The surface covered by the binder joined the ends of two helices with their adjoining loops and a short stretch of strand. It offered exposed backbone at glycines and alanines, an aromatic side chain, and a mixture of acidic and basic groups. It belonged to an HpcH/HpaI aldolase from Actinomycetes, and the binder was a nanobody of 115 residues. All structures and outcomes described here were computed, and none was measured in an assay.

Target sequence: MRKPAADTLRVSNTVLDVLKRGDVATALSIRLVRTPEIVLLARSAGFDAVFVDLEHSTITDDATSQINMTALAAGITPLIHVRSAYAETIGAGLDGGALGIIVPHVDSVEDAEAAVKAARYAPRGERGISSALPFFDFRAVQPEAATAAVDAATLVIAMVESQTALDRIDEIAAVDGVDVLLVGANDLTADIGVPGHHGSPEAWAAYRRVIGAAEAAGKFAGIGGVPIEGGVLREVIQAGMRFVSAGPEIRHLGRAVTAWNHEVRSAM

Starting nanobody, numbered sequentially rather than by an antibody scheme: EVQLVESGGGLVQTGDSLRLSCAASGSKFDRFTMAWFRQAPGKQRELVARVAPSGGAVYADFAKVRFTISRDTAKQTVYLQMSSLRPEDTAVYYCAVIILRDKYWGQGTQVTVSS

Computed backbone of the complex, before any changes:
């Protein structure tokens, strides 16, 4: 088959659909579970995305691809949290089923441009073309149609987690091909001198700065690392955060089993 | 689905003021950046101003002093107040919603400024 019968080839991305409706997209980070069943759990919990955290785990590319291909079949957006904008493995992760990258420590226009270069096809970037992609069930598809469809469905998410990034946030937000500015609240609060104080005036100034920059560029802001307790998470969503990470599955599992065990032992 | 309807264009004289309106329909317009663009005959469509959901505005250099963009969330309407109009402001003015790299356009309203 040289060309689809339909006039427009499309790859679905649930996160893009949610964001384009003006709603909040939610994501679950994966640091420990190396098998695809985590995707089914995330779906039943109502998440829009999962992302394998390659920066803070030892999860292999093979396990990542199996998780991501399962997410595609389940209608959940698979992303990868890469090690840097310059990681040589980004292309393989995307071709293995990821519909976007989350890039840590984006401190400059150069870092943001490197992320776009790695994730997007020519002429917008330098992503290599593959003749067999999971988005099309590995069928042969006309390359121009395939690259256009995949590029339109691929998210580039730049993490903002330093004062250096905040000082340059307007120009980072303006980089063509970046879609989301994602606050990494734990690293950001540490870097600005208020580690873990997610509700402090300093943290709020940073959140408002990132939201403002994203909105001015017609893009989206997001946040991860803010606990659900204390009301800060609700408030940042009300302020304009649209892509929200629940953090890693291991933290939620650990909290739940600890609470259960404490409750049982307290019954005596 | 998004529909944008511009109004308020017309023929005016140099030095006059004019207020353009853009009524938006569809869900959650209050959550996106809205903008005005213009296209003079034989020229490319260019940004005039944009306004964020929070109300922050950005203007093209030619518009910074003479034009004001605003939005009324309750009415789902975006305004462009133009003052001290000049013949070079003659153009079709378009309302837009900006979502990432995509722009969603209205039909446009003609503004003509005579000498």
């Amino acid at each position: 088959m040289r060309k689809p019968a339909a006039d427009t080839l499309r790859v679905s991305n649930t996160v893009l659909d949610v964001l384009k409706r003006g709603d909040v997209a939610t994501a679950l980070s994966i640091r420990l579970v190396r098998t695809p069943e985590i995707v089914l759990l995330a779906r039943s919990a109502g998440f829009d995305a999962v992302f394998v955290d390659l920066e803070h785990s030892t999860i292999t590319d093979d396990a990542t691809s199996q998780i991501n291909m399962t997410a595609l079949a389940a209608g959940i957006t698979p992303l990868i949290h890469v090690r840097s904008a310059y990681a040589e493995t980004i292309g393989a992760g995307l071709d293995g089923g990821a519909l976007g990258i989350i890039v840590p420590h984006v401190d400059s226009v150069e870092d943001a441009e490197a992320a776009v270069k790695a994730a997007r096809y020519a002429p917008r970037g330098e992503r290599g073309i593959s003749s067999a992609l999971p988005f099309f069930d590995f069928r042969a598809v006309q390359p121009e149609a395939a690259t256009a469809a995949v590029d339109a469905a691929t998210l580039v998410i730049a993490m903002v987690e330093s004062q250096t990034a905040l000082d340059r946030i307007d120009e980072i937000a303006a980089v063509d091909g970046v879609d989301v500015l994602l606050v990494g609240a734990n690293d950001l609060t540490a870097d600005i001198g208020v580690p873990g104080h997610h509700g402090s005036p300093e943290a709020w100034a940073a959140y408002r700065r990132v939201i403002g920059a994203a909105e001015a560029a017609g893009k989206f802001a997001g946040i991860g690392g803010v606990p659900i307790e204390g009301g800060v998470l609700r408030e940042v969503i009300q302020a304009g955060m649209r892509f929200v990470s629940a953090g890693p599955e291991i933290r939620h599992l650990g909290r739940a089993v600890t609470a259960w065990n404490h409750e049982v032992r307290s019954a005596m | 689905e998004v529909q944008l309807v511009e109004s308020g264009g017309g023929l005016v004289q140099t030095g006059d003021s004019l207020r353009l309106s853009c009524a938006a329909s569809g869900s959650k317009f209050d959550r996106f950046t809205m903008a005005w663009f213009r296209q003079a005959p034989g020229k490319q469509r260019e940004l005039v101003a944009r306004v964020a959901p929070s109300g922050g505005a950005v203007y093209a250099d030619f518009a910074k002093v003479r034009f004001t963009i605003s939005r009324d969330t309750a009415k789902q309407t975006v305004y462009l107040q133009m003052s001290s109009l000049r013949p070079e402001d003659t153009a079709v003015y378009y309302c837009a919603v900006i979502i990432l790299r995509d722009k969603y356009w209205g039909q446009g309203t003609q503004v003509t400024v005579s000498s």

Each trial placed two mutations in the parent, the best design up to that point, so neither could be judged alone.

In the first trial, binding after Pro53→Tyr and Ile99→Ser was predicted to deteriorate sharply. Pro53 in CDR2 had rested against target Glu215, and Ile99 in CDR3 against target Lys20 and Phe220. The variant could not be placed reliably, but serine would supply little of the nonpolar surface that suits an aromatic ring and a lysine stem.

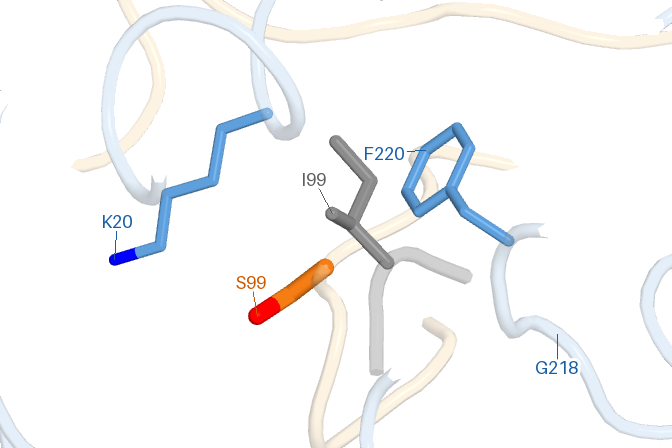
Ile99→Ser near target Lys20 and Phe220, with the old side chain gray, the new one orange and target residues blue. Only one of the repeated predictions is pictured each time, with dashes for its possible hydrogen bonds; the text counts only contacts that most of the models share.

The modelled interface after Lys28→Tyr and Pro53→Ser was plausibly less stable. Lys28 in CDR1 had formed a salt bridge with target Asp23, which neutral tyrosine could not reproduce, and serine lacked the proline ring that met target Glu215. No dependable pose emerged.

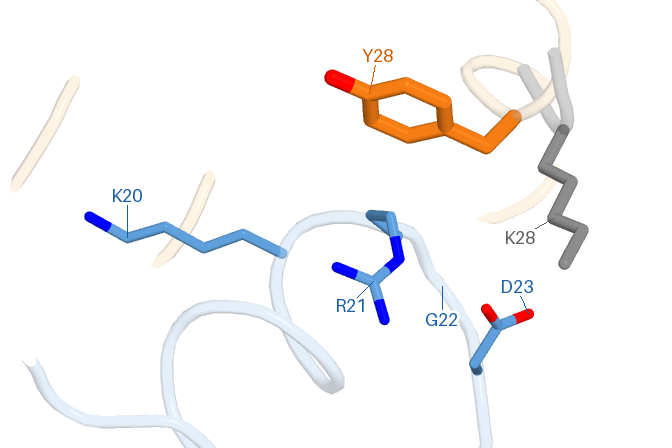
Lys28→Tyr near target Arg21 and Asp23.

In the Arg31→Thr, Phe32→Leu variant, predicted recognition was poorer. In CDR1, Arg31 had paired with target Asp23 and hydrogen-bonded to the Gly22 backbone, while Phe32 lay against target Lys20, Arg21, Gly22 and Phe220. The new pose was uncertain, though losing both a charge and a broad ring probably loosened this loop's hold.

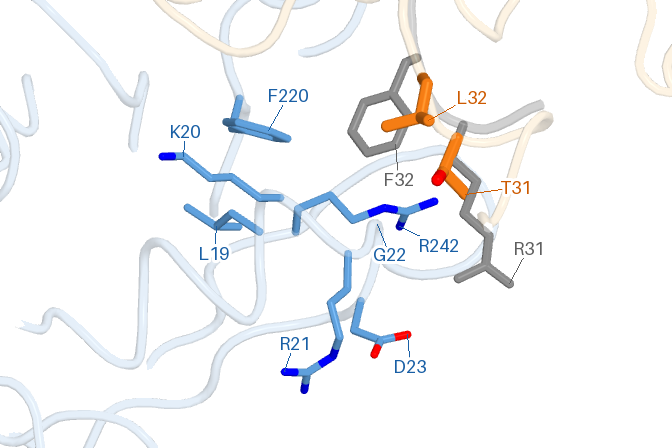
Arg31→Thr and Phe32→Leu near target Gly22, Asp23 and Phe220.

Binding after Lys28→Ser and Thr33→Lys was expected to weaken greatly. Serine removed the charge facing target Asp23. Thr33 in CDR1 had hydrogen-bonded to the backbone of target Glu215, at a range perhaps too close for a long lysine, although no reliable structure showed this.

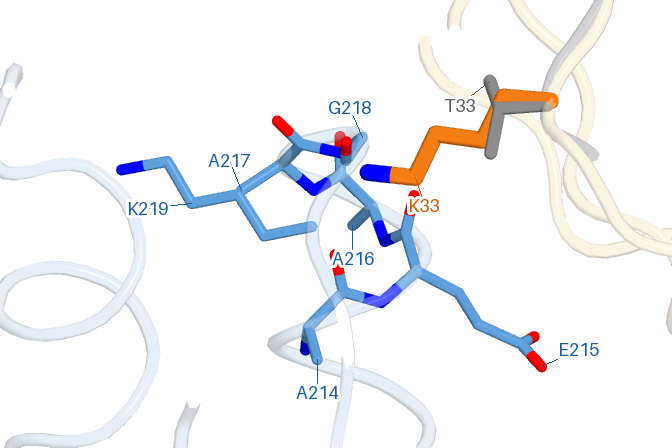
Thr33→Lys near target Glu215, with the variant laid onto the earlier design's pose.

With Pro53→Val and Arg101→Glu, the computed interface was much less stable and its geometry unresolved. Arg101 in CDR3 had bridged to target Asp179 while lying close to target Arg120 and Arg124. Glutamate might have suited those arginines but would repel the aspartate, and the loss of Pro53 could equally have been responsible.

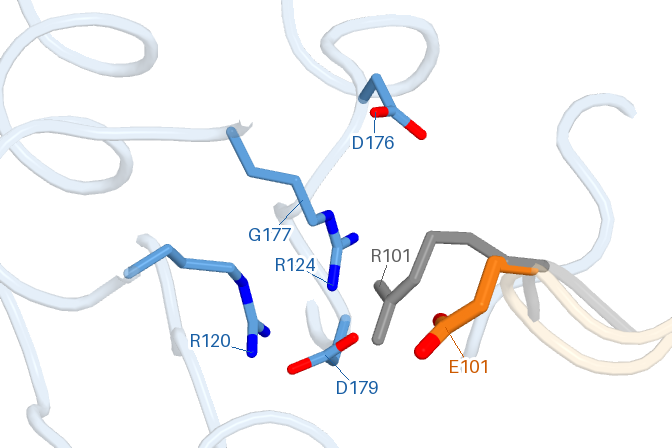
Arg101→Glu near target Arg120, Arg124 and Asp179.

In the Ala52→Gly, Arg101→Lys variant, predicted recognition was better, and this design became the parent. Glycine in CDR2 only grazed target Glu215, where alanine had packed. Lys101 gave up the salt bridge to target Asp179 and the packing on Arg124, remaining near that arginine's charge but no longer near Arg120. Binder Ile99 also lost touch with target Lys20. Reduced repulsion may have helped, but these mostly lost contacts did not explain the gain.

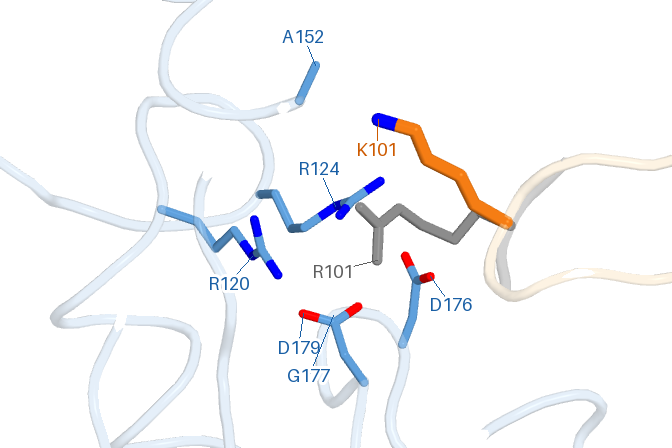
Arg101→Lys near target Arg120, Arg124 and Asp179.

Binding after Pro53→Asn and Ile98→Leu was predicted to fall steeply. Asn53 made a backbone hydrogen bond to target Glu215 in place of proline's packing, and Leu98 in CDR3 scarcely reached target Gly218, which isoleucine had covered. Binder Ile99 regained target Lys20. Close fit, and perhaps proline's rigidity, appeared to matter more than the added bond.

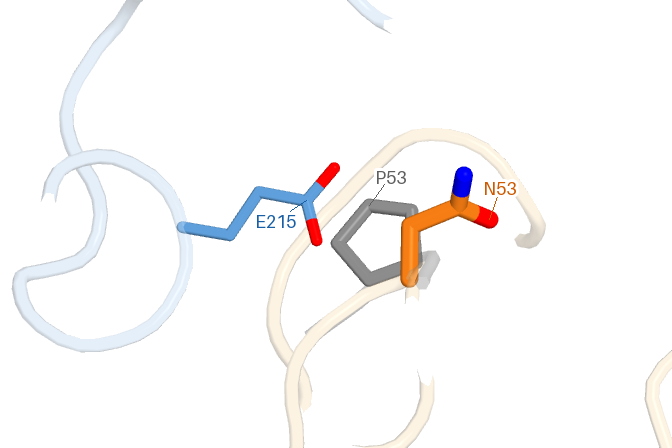
Pro53→Asn beside target Glu215.

The modelled interface after Arg50→Asp and Val58→Ile was plausibly far less stable. In CDR2, Arg50 had packed on target Ala216 and hydrogen-bonded to its backbone, while Val58 brushed the same residue. No trustworthy pose was found, but a short, negative aspartate would be a poor match for the carbonyl oxygens at a helix end.

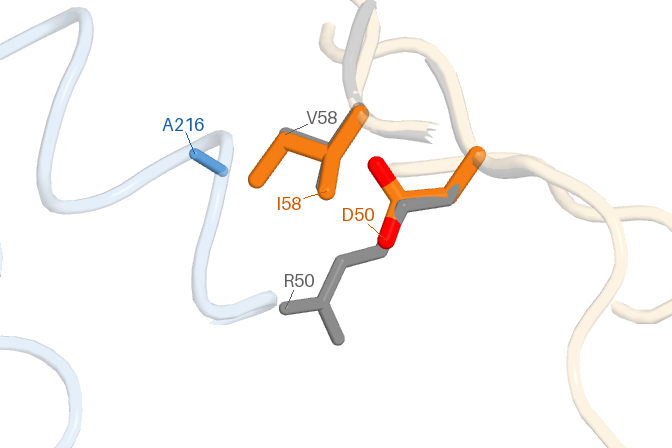
Arg50→Asp and Val58→Ile near target Ala216, with the variant laid onto the earlier design's pose.

For Thr33→Lys with Leu100→Arg, computed recognition was much poorer, with no settled placement. Leu100 in CDR3 had nestled against target Asp179, Lys219 and Phe220, its backbone hydrogen-bonded to that of Gly218. Arginine may have been too long and polar there, although Thr33→Lys, which removed the hydroxyl beside target Glu215, had already featured in one large decline.

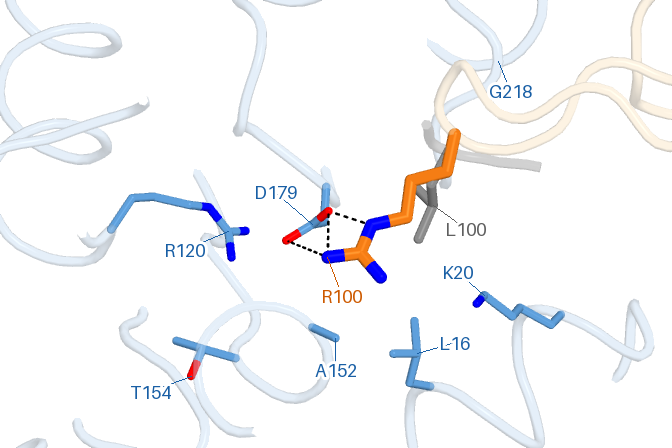
Leu100→Arg near target Lys20, Asp179 and Gly218.

Binding after Arg31→Pro and Gly52→Asp was predicted to deteriorate greatly. Proline could not keep arginine's salt bridge to target Asp23, and aspartate would bring a negative charge close to target Glu215. Both explanations remained inferences, since the pose was uncertain.

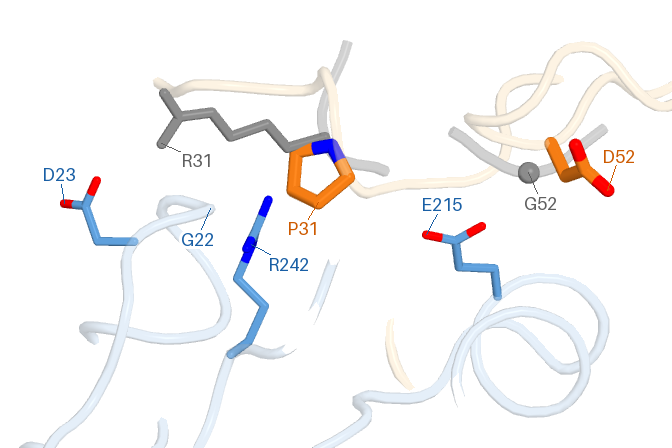
Arg31→Pro and Gly52→Asp near target Gly22, Asp23 and Glu215.

After Arg31→His and Ile98→Gln, the modelled interface was plausibly less stable. His31 kept the hydrogen bond to target Gly22 but lost the packing there and the salt bridge to Asp23. Gln98 still covered target Gly218 and added a hydrogen bond to the Ala217 backbone. Binder Thr33, Val58 and Ile99 also gained packing, so the missing salt bridge may have outweighed several small additions.

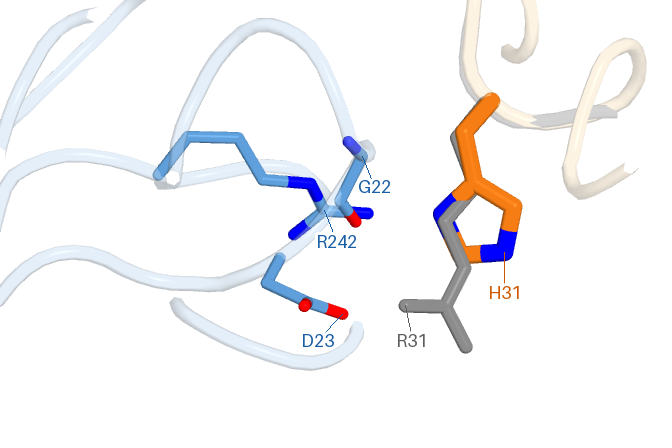
Arg31→His near target Gly22, Asp23 and Arg242.

In the Phe32→Gly, Leu100→Pro variant, predicted recognition was far poorer, and no convincing complex formed in the model. Both original side chains had leaned on target Phe220. Glycine left nothing to pack, and proline, lacking an amide hydrogen, could have disrupted the backbone pairing with target Gly218.

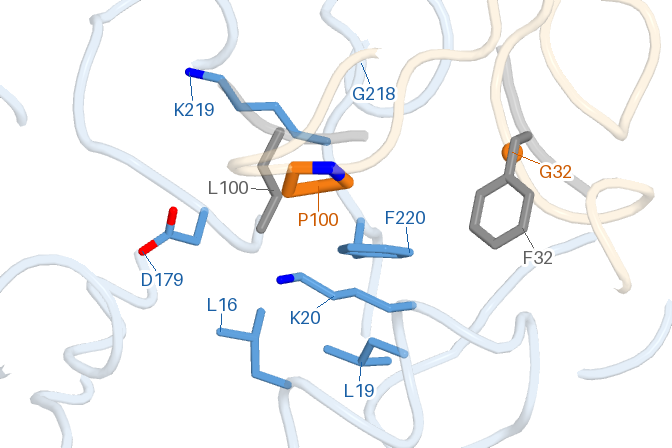
Phe32→Gly and Leu100→Pro near target Lys20, Gly218 and Phe220.

Binding after Ile98→Thr and Leu100→Tyr was expected to weaken sharply. Thr98 made no lasting contact with the target. Tyr100 packed on target Leu16, Lys20, Asp179 and Phe220 and hydrogen-bonded to Asp179, but lost the Lys219 contact and the backbone bond to Gly218. Binder Lys101 also approached the like charge of target Arg120. The larger ring may have shifted CDR3 out of register.

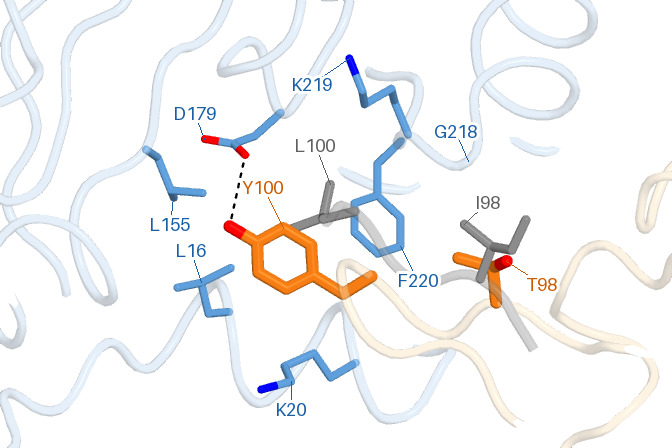
Ile98→Thr and Leu100→Tyr near target Asp179, Gly218 and Phe220.

The computed interface after Arg50→Met and Val58→His was plausibly more stable, and both mutations were carried forward. Met50 packed on target Ala217 in place of arginine's contacts with Ala216, which His58 touched only lightly. Binder Thr33 gained packing on target Gly218, Ile99 recovered target Lys20, and Arg31 was no longer close to target Arg242. A flexible, neutral side chain probably suited this alanine-rich patch, and arginine's hydrogen bond proved dispensable.

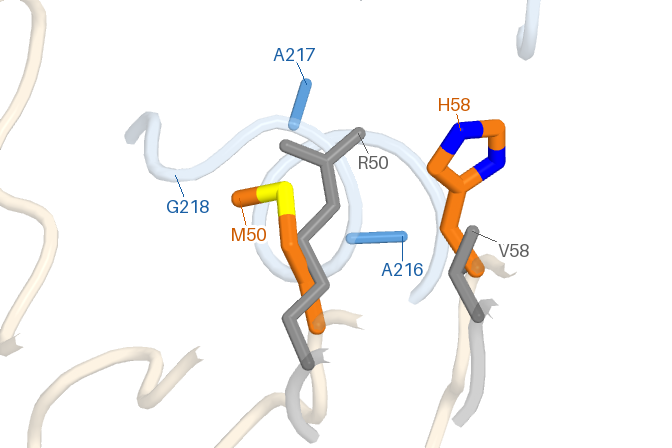
Arg50→Met and Val58→His near target Ala216 and Ala217.

In the Ser54→Arg, Gly56→Ser variant, predicted recognition was better, making it the next parent. Ser54 in CDR2 had hydrogen-bonded to target Glu215. Arginine instead formed a salt bridge with it, packed on it and on target Ala239, and hydrogen-bonded to the Ala239 backbone, apparently offsetting the nearby charge of target Arg242. Ser56 met target Gly212, where glycine had made no steady contact. Binder Arg31 gained a hydrogen bond to the backbone of target Arg21, while Lys28 lost its bridge to target Asp23.

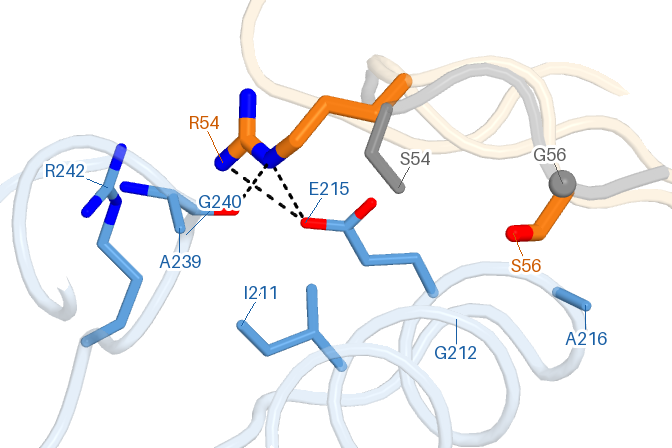
Ser54→Arg and Gly56→Ser near target Gly212, Glu215 and Ala239.

Binding after Pro53→Lys and Ile99→Ser was predicted to deteriorate severely, leaving no credible pose. Lysine offered a charge complementary to target Glu215 but sacrificed proline's packing, and serine again stripped nonpolar cover from target Lys20 and Phe220.

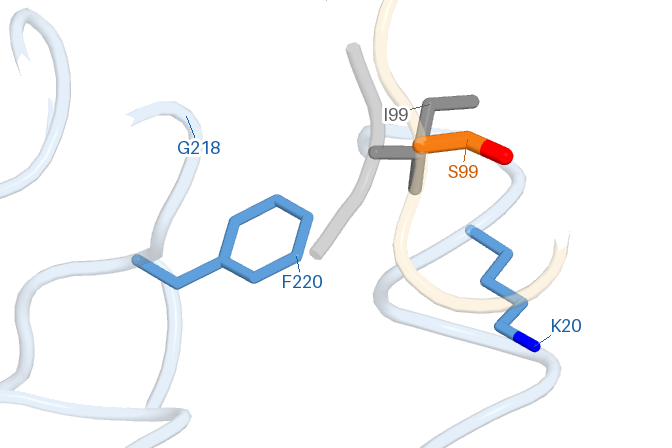
Ile99→Ser near target Lys20 and Phe220, with the variant laid onto the earlier design's pose.

The modelled interface after Lys28→Tyr and Ser56→His was plausibly less stable. Lys28 had only skimmed target Arg21, and tyrosine made no persistent contact. His56 packed on target Gly212 as serine had, so the contacts gave little account of the decline.

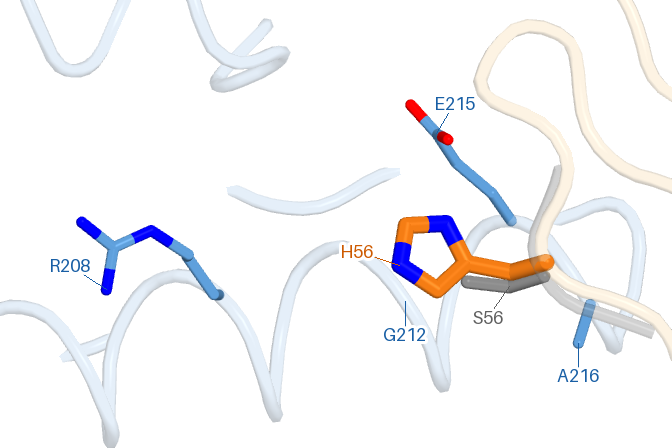
Ser56→His near target Gly212 and Glu215.

The best design overall combined Arg50→Met, Ala52→Gly, Ser54→Arg, Gly56→Ser, Val58→His and Arg101→Lys. It was predicted to bind far better than the starting nanobody, with a confidently modelled interface.

Final nanobody: EVQLVESGGGLVQTGDSLRLSCAASGSKFDRFTMAWFRQAPGKQRELVAMVGPRGSAHYADFAKVRFTISRDTAKQTVYLQMSSLRPEDTAVYYCAVIILKDKYWGQGTQVTVSS

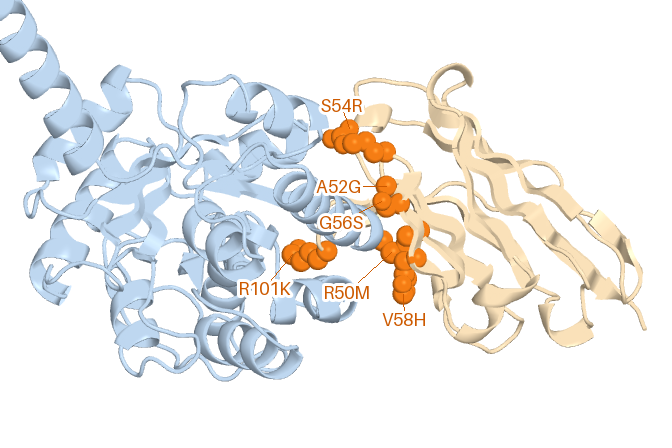
The whole final complex, with the target pale blue, the binder pale orange and side chains that differ from the start as orange spheres.

The predictions favored a nonpolar core of binder Phe32, Ile99 and Leu100 around target Phe220, with Ile98 covering target Gly218 and the Leu100 backbone paired to that glycine. Around this core they favored complementary charges: binder Arg31 against target Asp23, Arg54 against target Glu215, and Asp102, never varied, against target Lys20. Along the helix end from target Gly212 to Ala217, the preferred binder side chains were compact Thr33 and Pro53, small Ser56, neutral Met50 and His58, with glycine at 52. The salt bridges of binder positions 28 and 101 appeared expendable.

With the caution that every mutation had a partner, the predictions argued against replacing Pro53, shrinking Phe32 or Ile99, exchanging Ile98 or Leu100, or removing the charge of Arg31. They also disfavored lysine at binder position 33 and acidic residues at 50, 52 or 101. New hydrogen bonds did not rescue variants that gave up the core's close fit or the salt bridge from Arg31.